The target is 2-oxo-4-hydroxy-4-carboxy-5-ureidoimidazoline decarboxylase from Bacillaceae.

Target sequence: MYTLEEINKMDKEQFIARIGWVFEHTPWVASKAWDLFPAIHSLNQLHEVMVQVVKEASKDEQLNLIRAHPDLGGRIKMTDSSVKEQQGAGLDQLSEAEFESFLLLNKEYRQKFDFPFILAVKGHTKDTIYQEMERRMKHSIDEEFATALSQIFKISFIRLEGIVKDALEA

Starting minibinder sequence: MFTKEEYKQAIRNTVERIRERNGGNKDIGLSEKQVDLLASLFYKFTKDYSEDEALEMIIQFLSLFLGN

A model of the two together, with the target as the first chain:
């Protein structure tokens, strides 16, 4: 967690490393955002500058951001994941048929749009996730491209809220 | 194509990465019984997937249902 004061004391390299990860594997967002302002006065201002950097980027840069968004750096290692968790309540109720439906729907989405389905999942349930996938399948490619970017902006804001200590004290 | 044991390992690695992105939130995780069930489902339904496609699907699924 960083205060706004601590963020304002970071140099460019520190800012990119500590803040820039809120946009998946695209450090150029934080790099360009750093160059655009002398001081950060609020969480919202910090996020808005980064969003504007993305909006002004080329379509190819935006597409690369969308495709980088799922962390694809898979490693096959044994880890201890037996910690008692209740977060999987939706997973405990997931039927085999629902799982198969997810795979089919995700495959259809990827075939149509040629980029991953991106959704800021905070506040969603299993059912609303499926509903969003089905609804967004009906978008044109241009509509879904804009929607995917919008979801990335929501995800980046949620991530930023999790690392900025005084976010609620505007 | 992954074996069932490779699916288990990929699921465990993905859960740990999601936990790390959520500040080490220990409410994010799966029991070994849940890992075994998910690995069985992936093993059954992604036989025709390449290893890259299978890993992408594991990441996509767990990110949507455990958090992103």
């Amino acid at each position: 967690m960083y205060t706004l004061e601590e963020i304002n004391k970071m140099d460019k390299e520190q800012f990119i490393a500590r803040i820039g990860w809120v946009f998946e594997h695209t450090p150029w967002v934080a790099s360009k955002a750093w160059d655009l302002f002398p001081a950060i006065h609020s969480l919202n201002q910090l996020h808005e500058v980064m969003v504007q950097v993305v909006k002004e980027a080329s379509k190819d840069e935006q597409l690369n951001l969308i495709r980088a968004h799922p962390d694809l750096g898979g490693r096959i290692k044994m880890t201890d994941s037996s910690v008692k968790e209740q977060q999987g309540a939706g997973l405990d109720q997931l039927s085999e048929a629902e799982f198969e439906s997810f795979l089919l729907l995700n495959k259809e989405y990827r075939q149509k749009f040629d980029f991953p389905f991106i959704l800021a999942v905070k506040g969603h349930t299993k059912d609303t996730i499926y509903q969003e996938m089905e609804r967004r399948m009906k978008h044109s490619i241009d509509e879904e491209f804009a929607t995917a970017l919008s979801q990335i902006f929501k995800i980046s804001f949620i991530r930023l809220e999790g690392i900025v200590k005084d976010a609620l004290e505007a | 194509m992954f074996t069932k044991e490779e699916y288990k390992q990929a699921i465990r690695n993905t859960v740990e990465r999601i936990r790390e992105r959520n500040g080490g939130n220990k409410d994010i995780g799966l029991s070994e019984k849940q890992v075994d069930l998910l690995a069985s489902l992936f093993y059954k339904f992604t036989k025709d997937y390449s290893e890259d496609e299978a890993l992408e699907m594991i990441i996509q699924f767990l990110s949507l249902f455990l958090g992103n």

Every structure and outcome here reflects a computational prediction of the interface, and none comes from a laboratory measurement.

## Round 1: F42L

F42L, in the binder's second helix, makes no predicted difference. Phe42 rests against the target's Phe99, and leucine keeps that contact despite a shift in the binder's pose. An aromatic ring therefore seems optional here. The starting design remains the parent sequence.

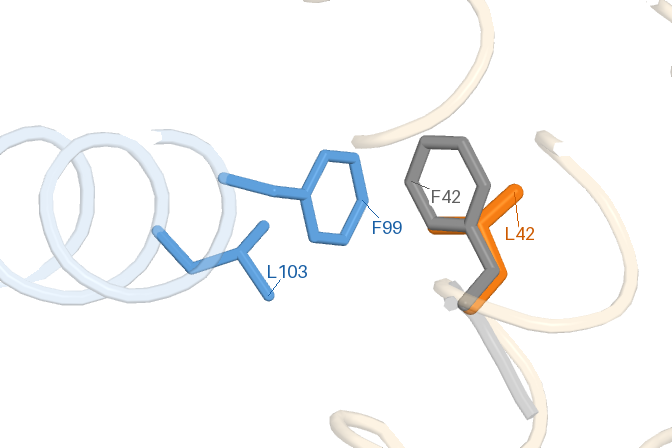
F42L near the target's Phe99 and Leu103, with the old side chain gray, the new one orange and target residues blue. Dashes in these pictures mark polar contacts in a single prediction; the text counts only contacts that most of the models share.

## Round 2: N13E

In the first helix, N13E performs on a par with the parent sequence in silico. Asn13 only grazes the target's Ile76, whereas the longer glutamate lies against it. Elsewhere, the binder's Met57 and Phe65 lose contact with the target's Phe102 and Tyr130, respectively, perhaps offsetting any benefit. Asn13 stays.

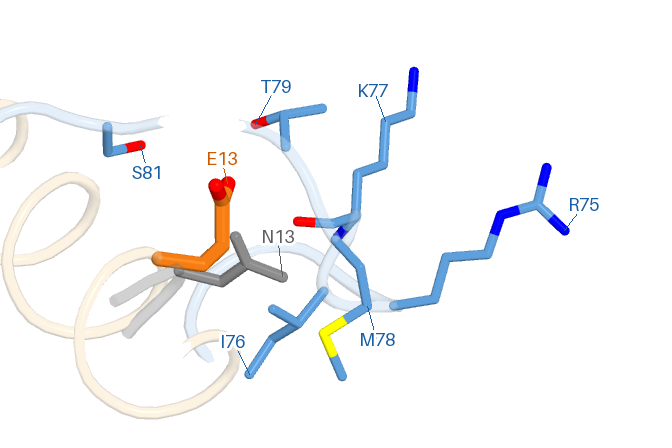
N13E beside the target's stretch from Arg75 to Thr79.

## Round 3: R17A

R17A, also in the first helix, is expected to help. Arg17 forms a salt bridge with the target's Asp71 but sits close to the positively charged Arg75. Alanine gives up the bridge and nestles against the target's Leu72, Arg75 and Ile76. The binder's Arg21 also gains contact with Arg75, and its Ile59 with Ile76.

Removing a bulky, partly repelled side chain probably lets the helix fit this loop more closely, which can be worth more than a salt bridge. R17A joins the parent sequence.

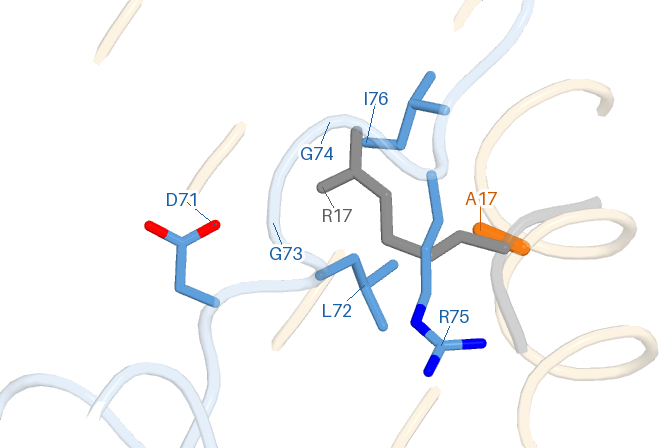
R17A with the target's Asp71, Leu72, Arg75 and Ile76.

## Round 4: E20N

The prediction for E20N, further along the first helix, is essentially unchanged. Glu20 makes a salt bridge with the target's Lys77, while the shorter, neutral asparagine finds no lasting partner. The bridge appears to contribute little, as is common for charge pairs exposed to water. Glu20 is retained.

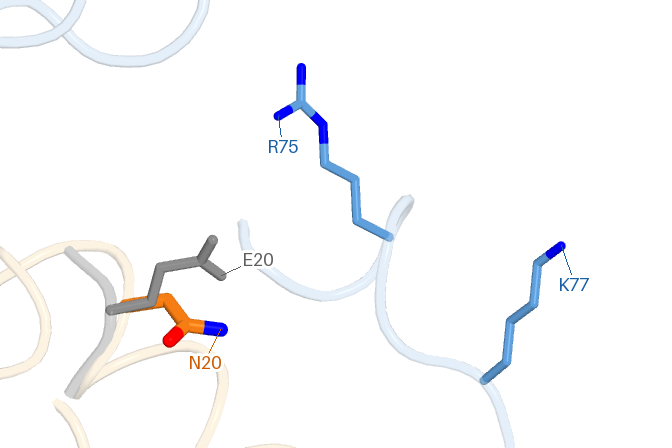
E20N near the target's Arg75 and Lys77.

## Round 5: D27R

D27R, in the loop after the binder's first helix, is expected neither to help nor to hurt. Both aspartate and arginine merely brush the target's Gln86 and Gln87. Tolerating a charge reversal suggests that this position lies at the fringe of the interface. The parent sequence keeps Asp27.

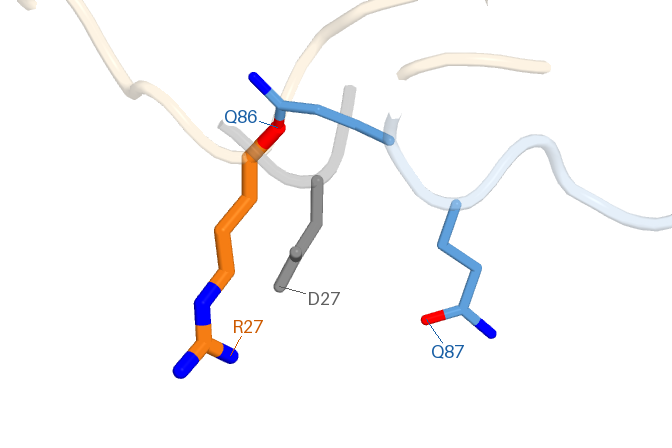
D27R alongside the target's Gln86 and Gln87.

## Round 6: Q34E

Q34E, in the second helix, brings a predicted gain. Gln34 touches and hydrogen-bonds to the target's Asp92. Glutamate instead bonds to the backbone of Ala89, Gly90, Leu91 and Asp92, while fitting against Gly88, Leu91 and Asp92. Nearby, the binder's Leu30 gains hydrogen bonds through its backbone to the target's Gln86 and Gln87.

A carboxylate is a strong hydrogen-bond acceptor, well suited to a loop presenting a run of backbone NH groups. That fit apparently outweighs the nearby negative charge of Asp92. Q34E is carried forward.

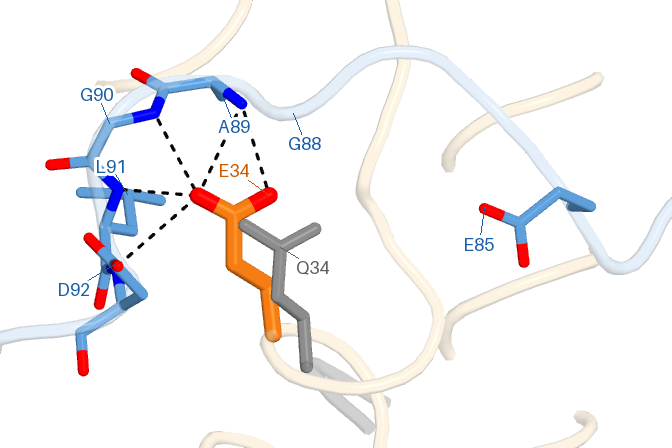
Q34E at the target's loop from Gly88 to Asp92.

## Round 7: R12K

With R12K, in the first helix, the design holds level in silico. Arg12 leans on the target's Lys84, whereas lysine only skims Ser81. The positive charge is conserved, and the lost contact seems dispensable. Arg12 remains.

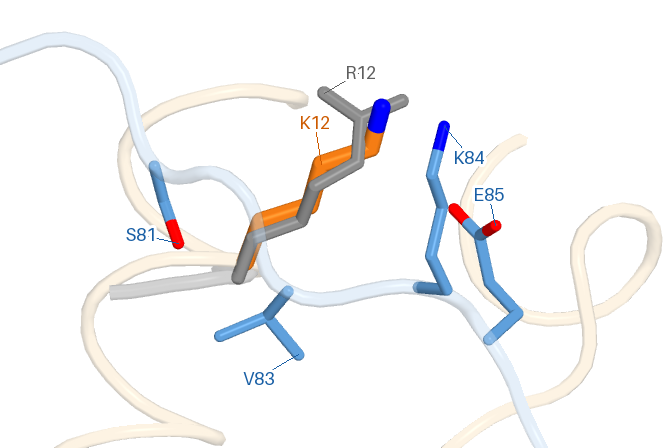
R12K near the target's Ser81 and Lys84.

## Round 8: E34M

E34M, in the second helix, underperforms the parent sequence in silico. Methionine still touches the target's Leu91 and Asp92, but it loses glutamate's hydrogen bonds to the backbone from Ala89 to Asp92. The backbone bond between the binder's Leu30 and the target's Gln87 also disappears.

Removing the like charge beside Asp92 does not compensate. Together with round 6, this suggests that the site rewards a strong acceptor more than hydrophobic contact. Glu34 stays.

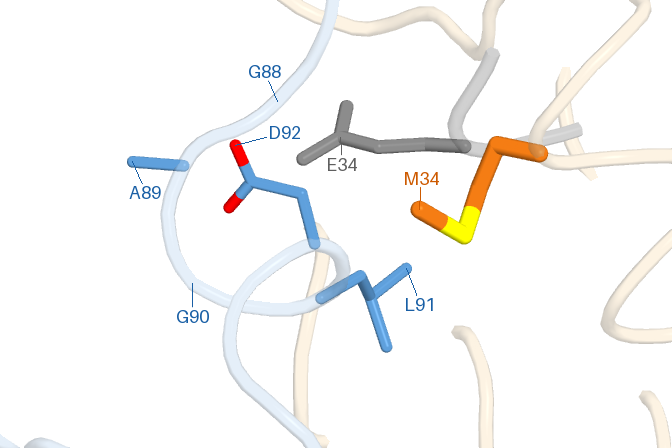
E34M against the target's Gly88, Ala89, Gly90, Leu91 and Asp92.

## Round 9: L30K

L30K, in the loop leading into the second helix, produces a large predicted loss. Leu30 uses its backbone to hydrogen-bond with the target's Gln86 and Gln87, and lysine keeps only the Gln87 bond. The binder's Glu34 also loses its bond to the Asp92 backbone, while its Ala17 and Arg21 lose contact with the target's Arg75 and Leu72, respectively.

These changes do not fully explain the size of the drop. Leucine may help hold the binder's loop in shape, a job that a flexible, charged lysine would do poorly. Leu30 is kept.

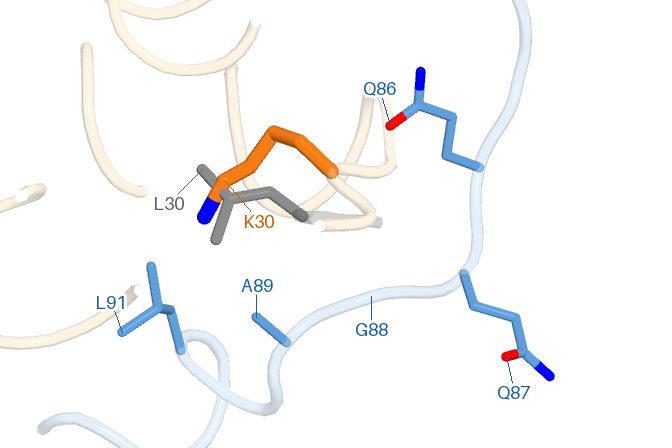
L30K with the target's Gln86, Gln87 and Leu91.

## Round 10: L37M

L37M, in the second helix, yields neither a predicted gain nor a loss. Leu37 lies against the target's Asp92, and methionine contacts Leu91 instead. That hydrophobic pairing looks sensible, but the binder's Leu30 loses its bond to the target's Gln87, and its Leu41 parts from Leu94. The effects may cancel, and Leu37 remains.

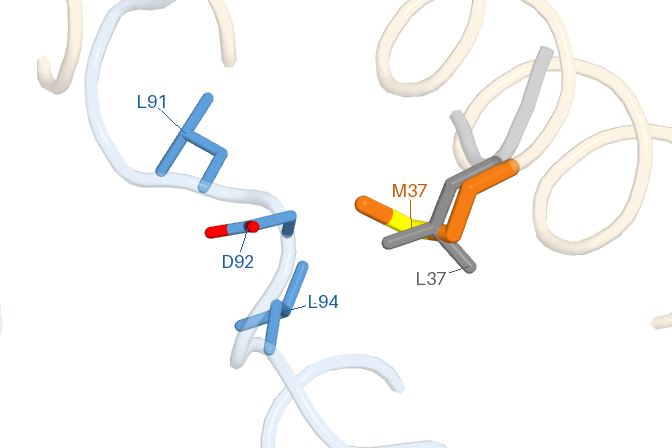
L37M near the target's Leu91, Asp92 and Leu94.

## Round 11: E20T

Back in the first helix, E20T matches the parent sequence in silico. In the current model Glu20 only grazes the target's Arg75, and threonine makes no persistent contact. As with asparagine in round 4, the negative charge seems unnecessary. The mutation is not adopted.

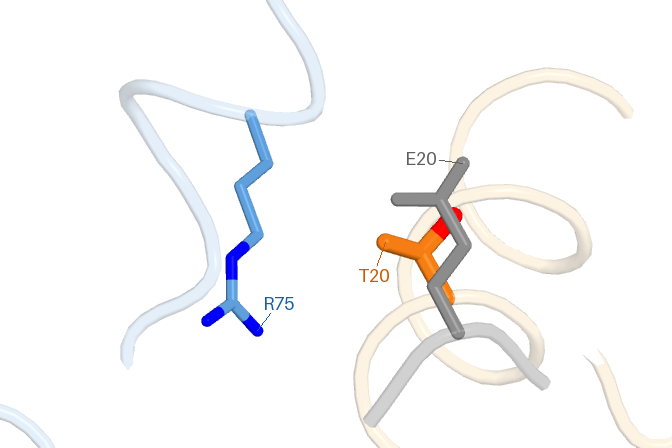
E20T near the target's Arg75.

## Round 12: D27F

D27F, in the loop between the first two helices, leaves the prediction about where it was. Phenylalanine, like aspartate, makes only glancing contact with the target's Gln87. Acidic, basic and aromatic residues all fare alike here, presumably because the target offers them no pocket. Asp27 stays.

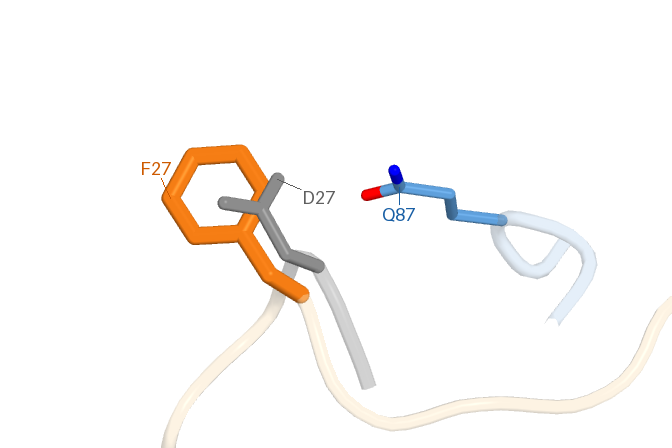
D27F beside the target's Gln87.

## Round 13: F2L

Near the binder's N-terminus, F2L is expected to have little effect. Phe2 just reaches the target's Met78, and the smaller leucine has no consistent contact. So light a touch from the end of a chain probably adds little. Phe2 is retained.

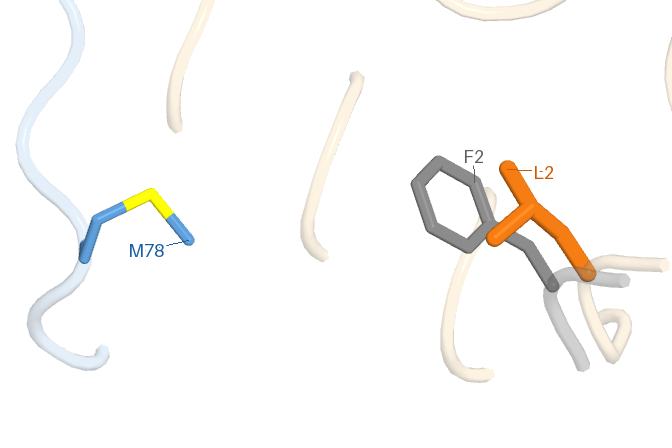
F2L near the target's Met78.

## Round 14: F45Y

F45Y, in the second helix, comes out even in silico. Phe45 lies across the target's Glu96, Phe99 and Glu100. Tyrosine preserves these contacts, reaches Leu103 and adds a hydrogen bond to Glu96. However, the binder's Lys44 fits less closely against Glu96, and its Leu41 loses the target's Leu94. A new hydrogen bond need not be a net benefit, since its partners must give up bonds to water. Phe45 stays.

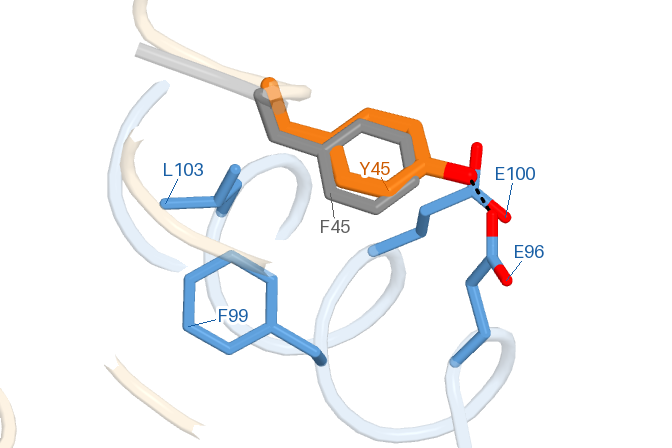
F45Y with the target's Glu96, Phe99, Glu100 and Leu103.

## Round 15: F61I

In the third helix, F61I proves neutral in the prediction. Phe61 meets a hydrophobic patch formed by the target's Leu94, Phe99 and Phe102, of which isoleucine retains only Phe99. Adjustments elsewhere may compensate: the binder's Glu56 forms a salt bridge with the target's Arg110, and its Leu64 replaces Phe65 as the partner of the target's Ile129. The parent sequence keeps Phe61.

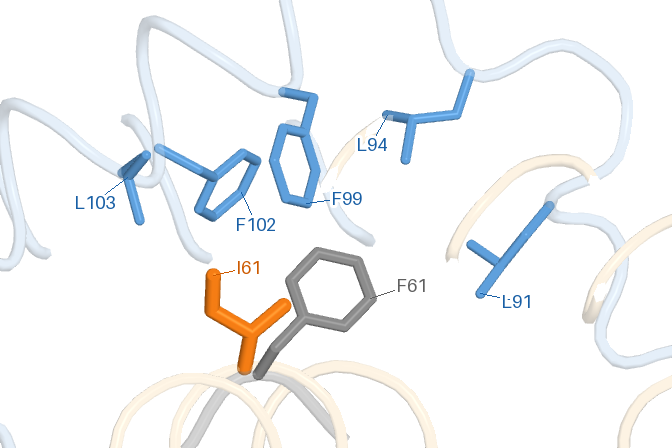
F61I facing the target's Leu94, Phe99 and Phe102.

## Round 16: L64I

L64I, also in the third helix, outperforms the parent sequence in silico. Leucine and isoleucine both sit against the target's Phe117, so the contacts do not explain the gain. The two are similar in size and hydrophobicity, but isoleucine branches closer to the backbone and may suit the local shape better. L64I enters the parent sequence.

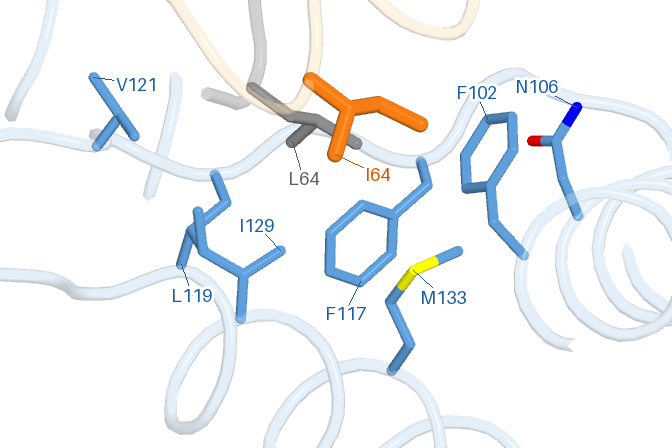
L64I among the target's Phe102, Phe117, Leu119 and Ile129.

## Round 17: N68H

At the binder's C-terminus, N68H gives no appreciable predicted change. Asn68 touches the target's Ile118 and hydrogen-bonds to the Leu119 backbone, while its own backbone bonds to His69 and Arg159. Histidine keeps only the Arg159 bond. New hydrogen bonds from the binder's Arg21 and Gly67 to the backbone of the target's His69 and Val121, respectively, may make up the difference. Asn68 remains.

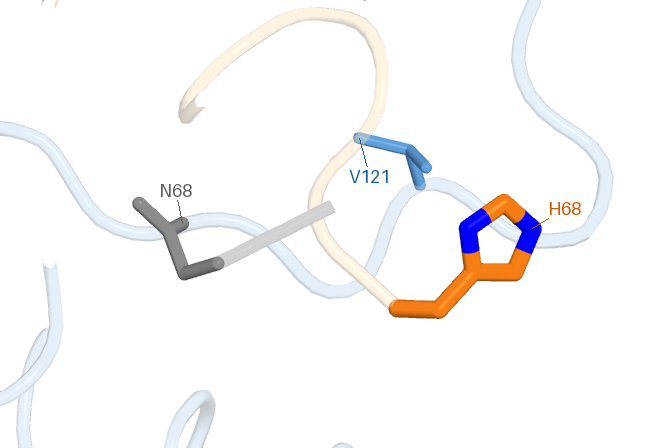
N68H near the target's Val121, with the old binder superimposed on the new pose.

## The resulting design

The best design combines R17A, Q34E and L64I. It far outperforms the starting design in silico, and its interface is predicted with confidence.

Final sequence: MFTKEEYKQAIRNTVEAIRERNGGNKDIGLSEKEVDLLASLFYKFTKDYSEDEALEMIIQFLSIFLGN

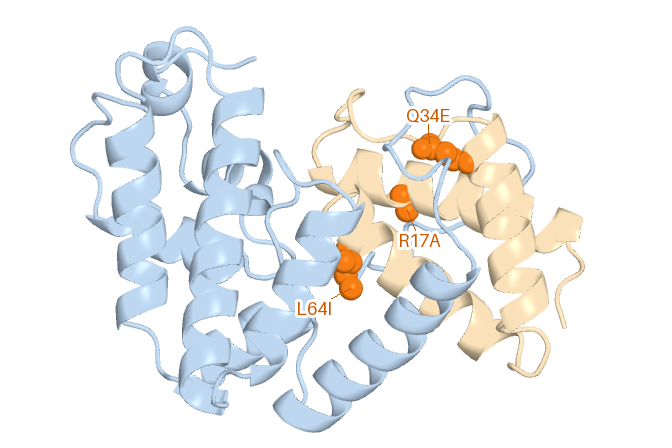
The final complex, with the target pale blue, the binder pale orange and side chains that differ from the start as orange spheres.

## What the predictions favor

Against the target's loop at Leu72, Arg75 and Ile76, the predictions favor a small, nonpolar residue at binder position 17, with alanine preferred to arginine. At the loop from Gln86 to Asp92, they favor glutamate at binder position 34 to accept backbone hydrogen bonds, together with leucine at position 30.

The target's hydrophobic surface around Phe99, Phe102 and Phe117 is covered by binder positions 41, 42, 45, 61, 64 and 65. Isoleucine is preferred to leucine at 64, while 42, 45 and 61 tolerate the largely hydrophobic alternatives tried. Leu41 and Phe65 are supported only by their modelled contacts, as neither is mutated.

The substitutions tried at binder positions 2, 12, 13, 20, 27, 37 and 68 offer no predicted advantage. The clearest choices to avoid are lysine at 30, methionine in place of the acceptor at 34, and a bulky positive side chain at 17, beside the target's Arg75.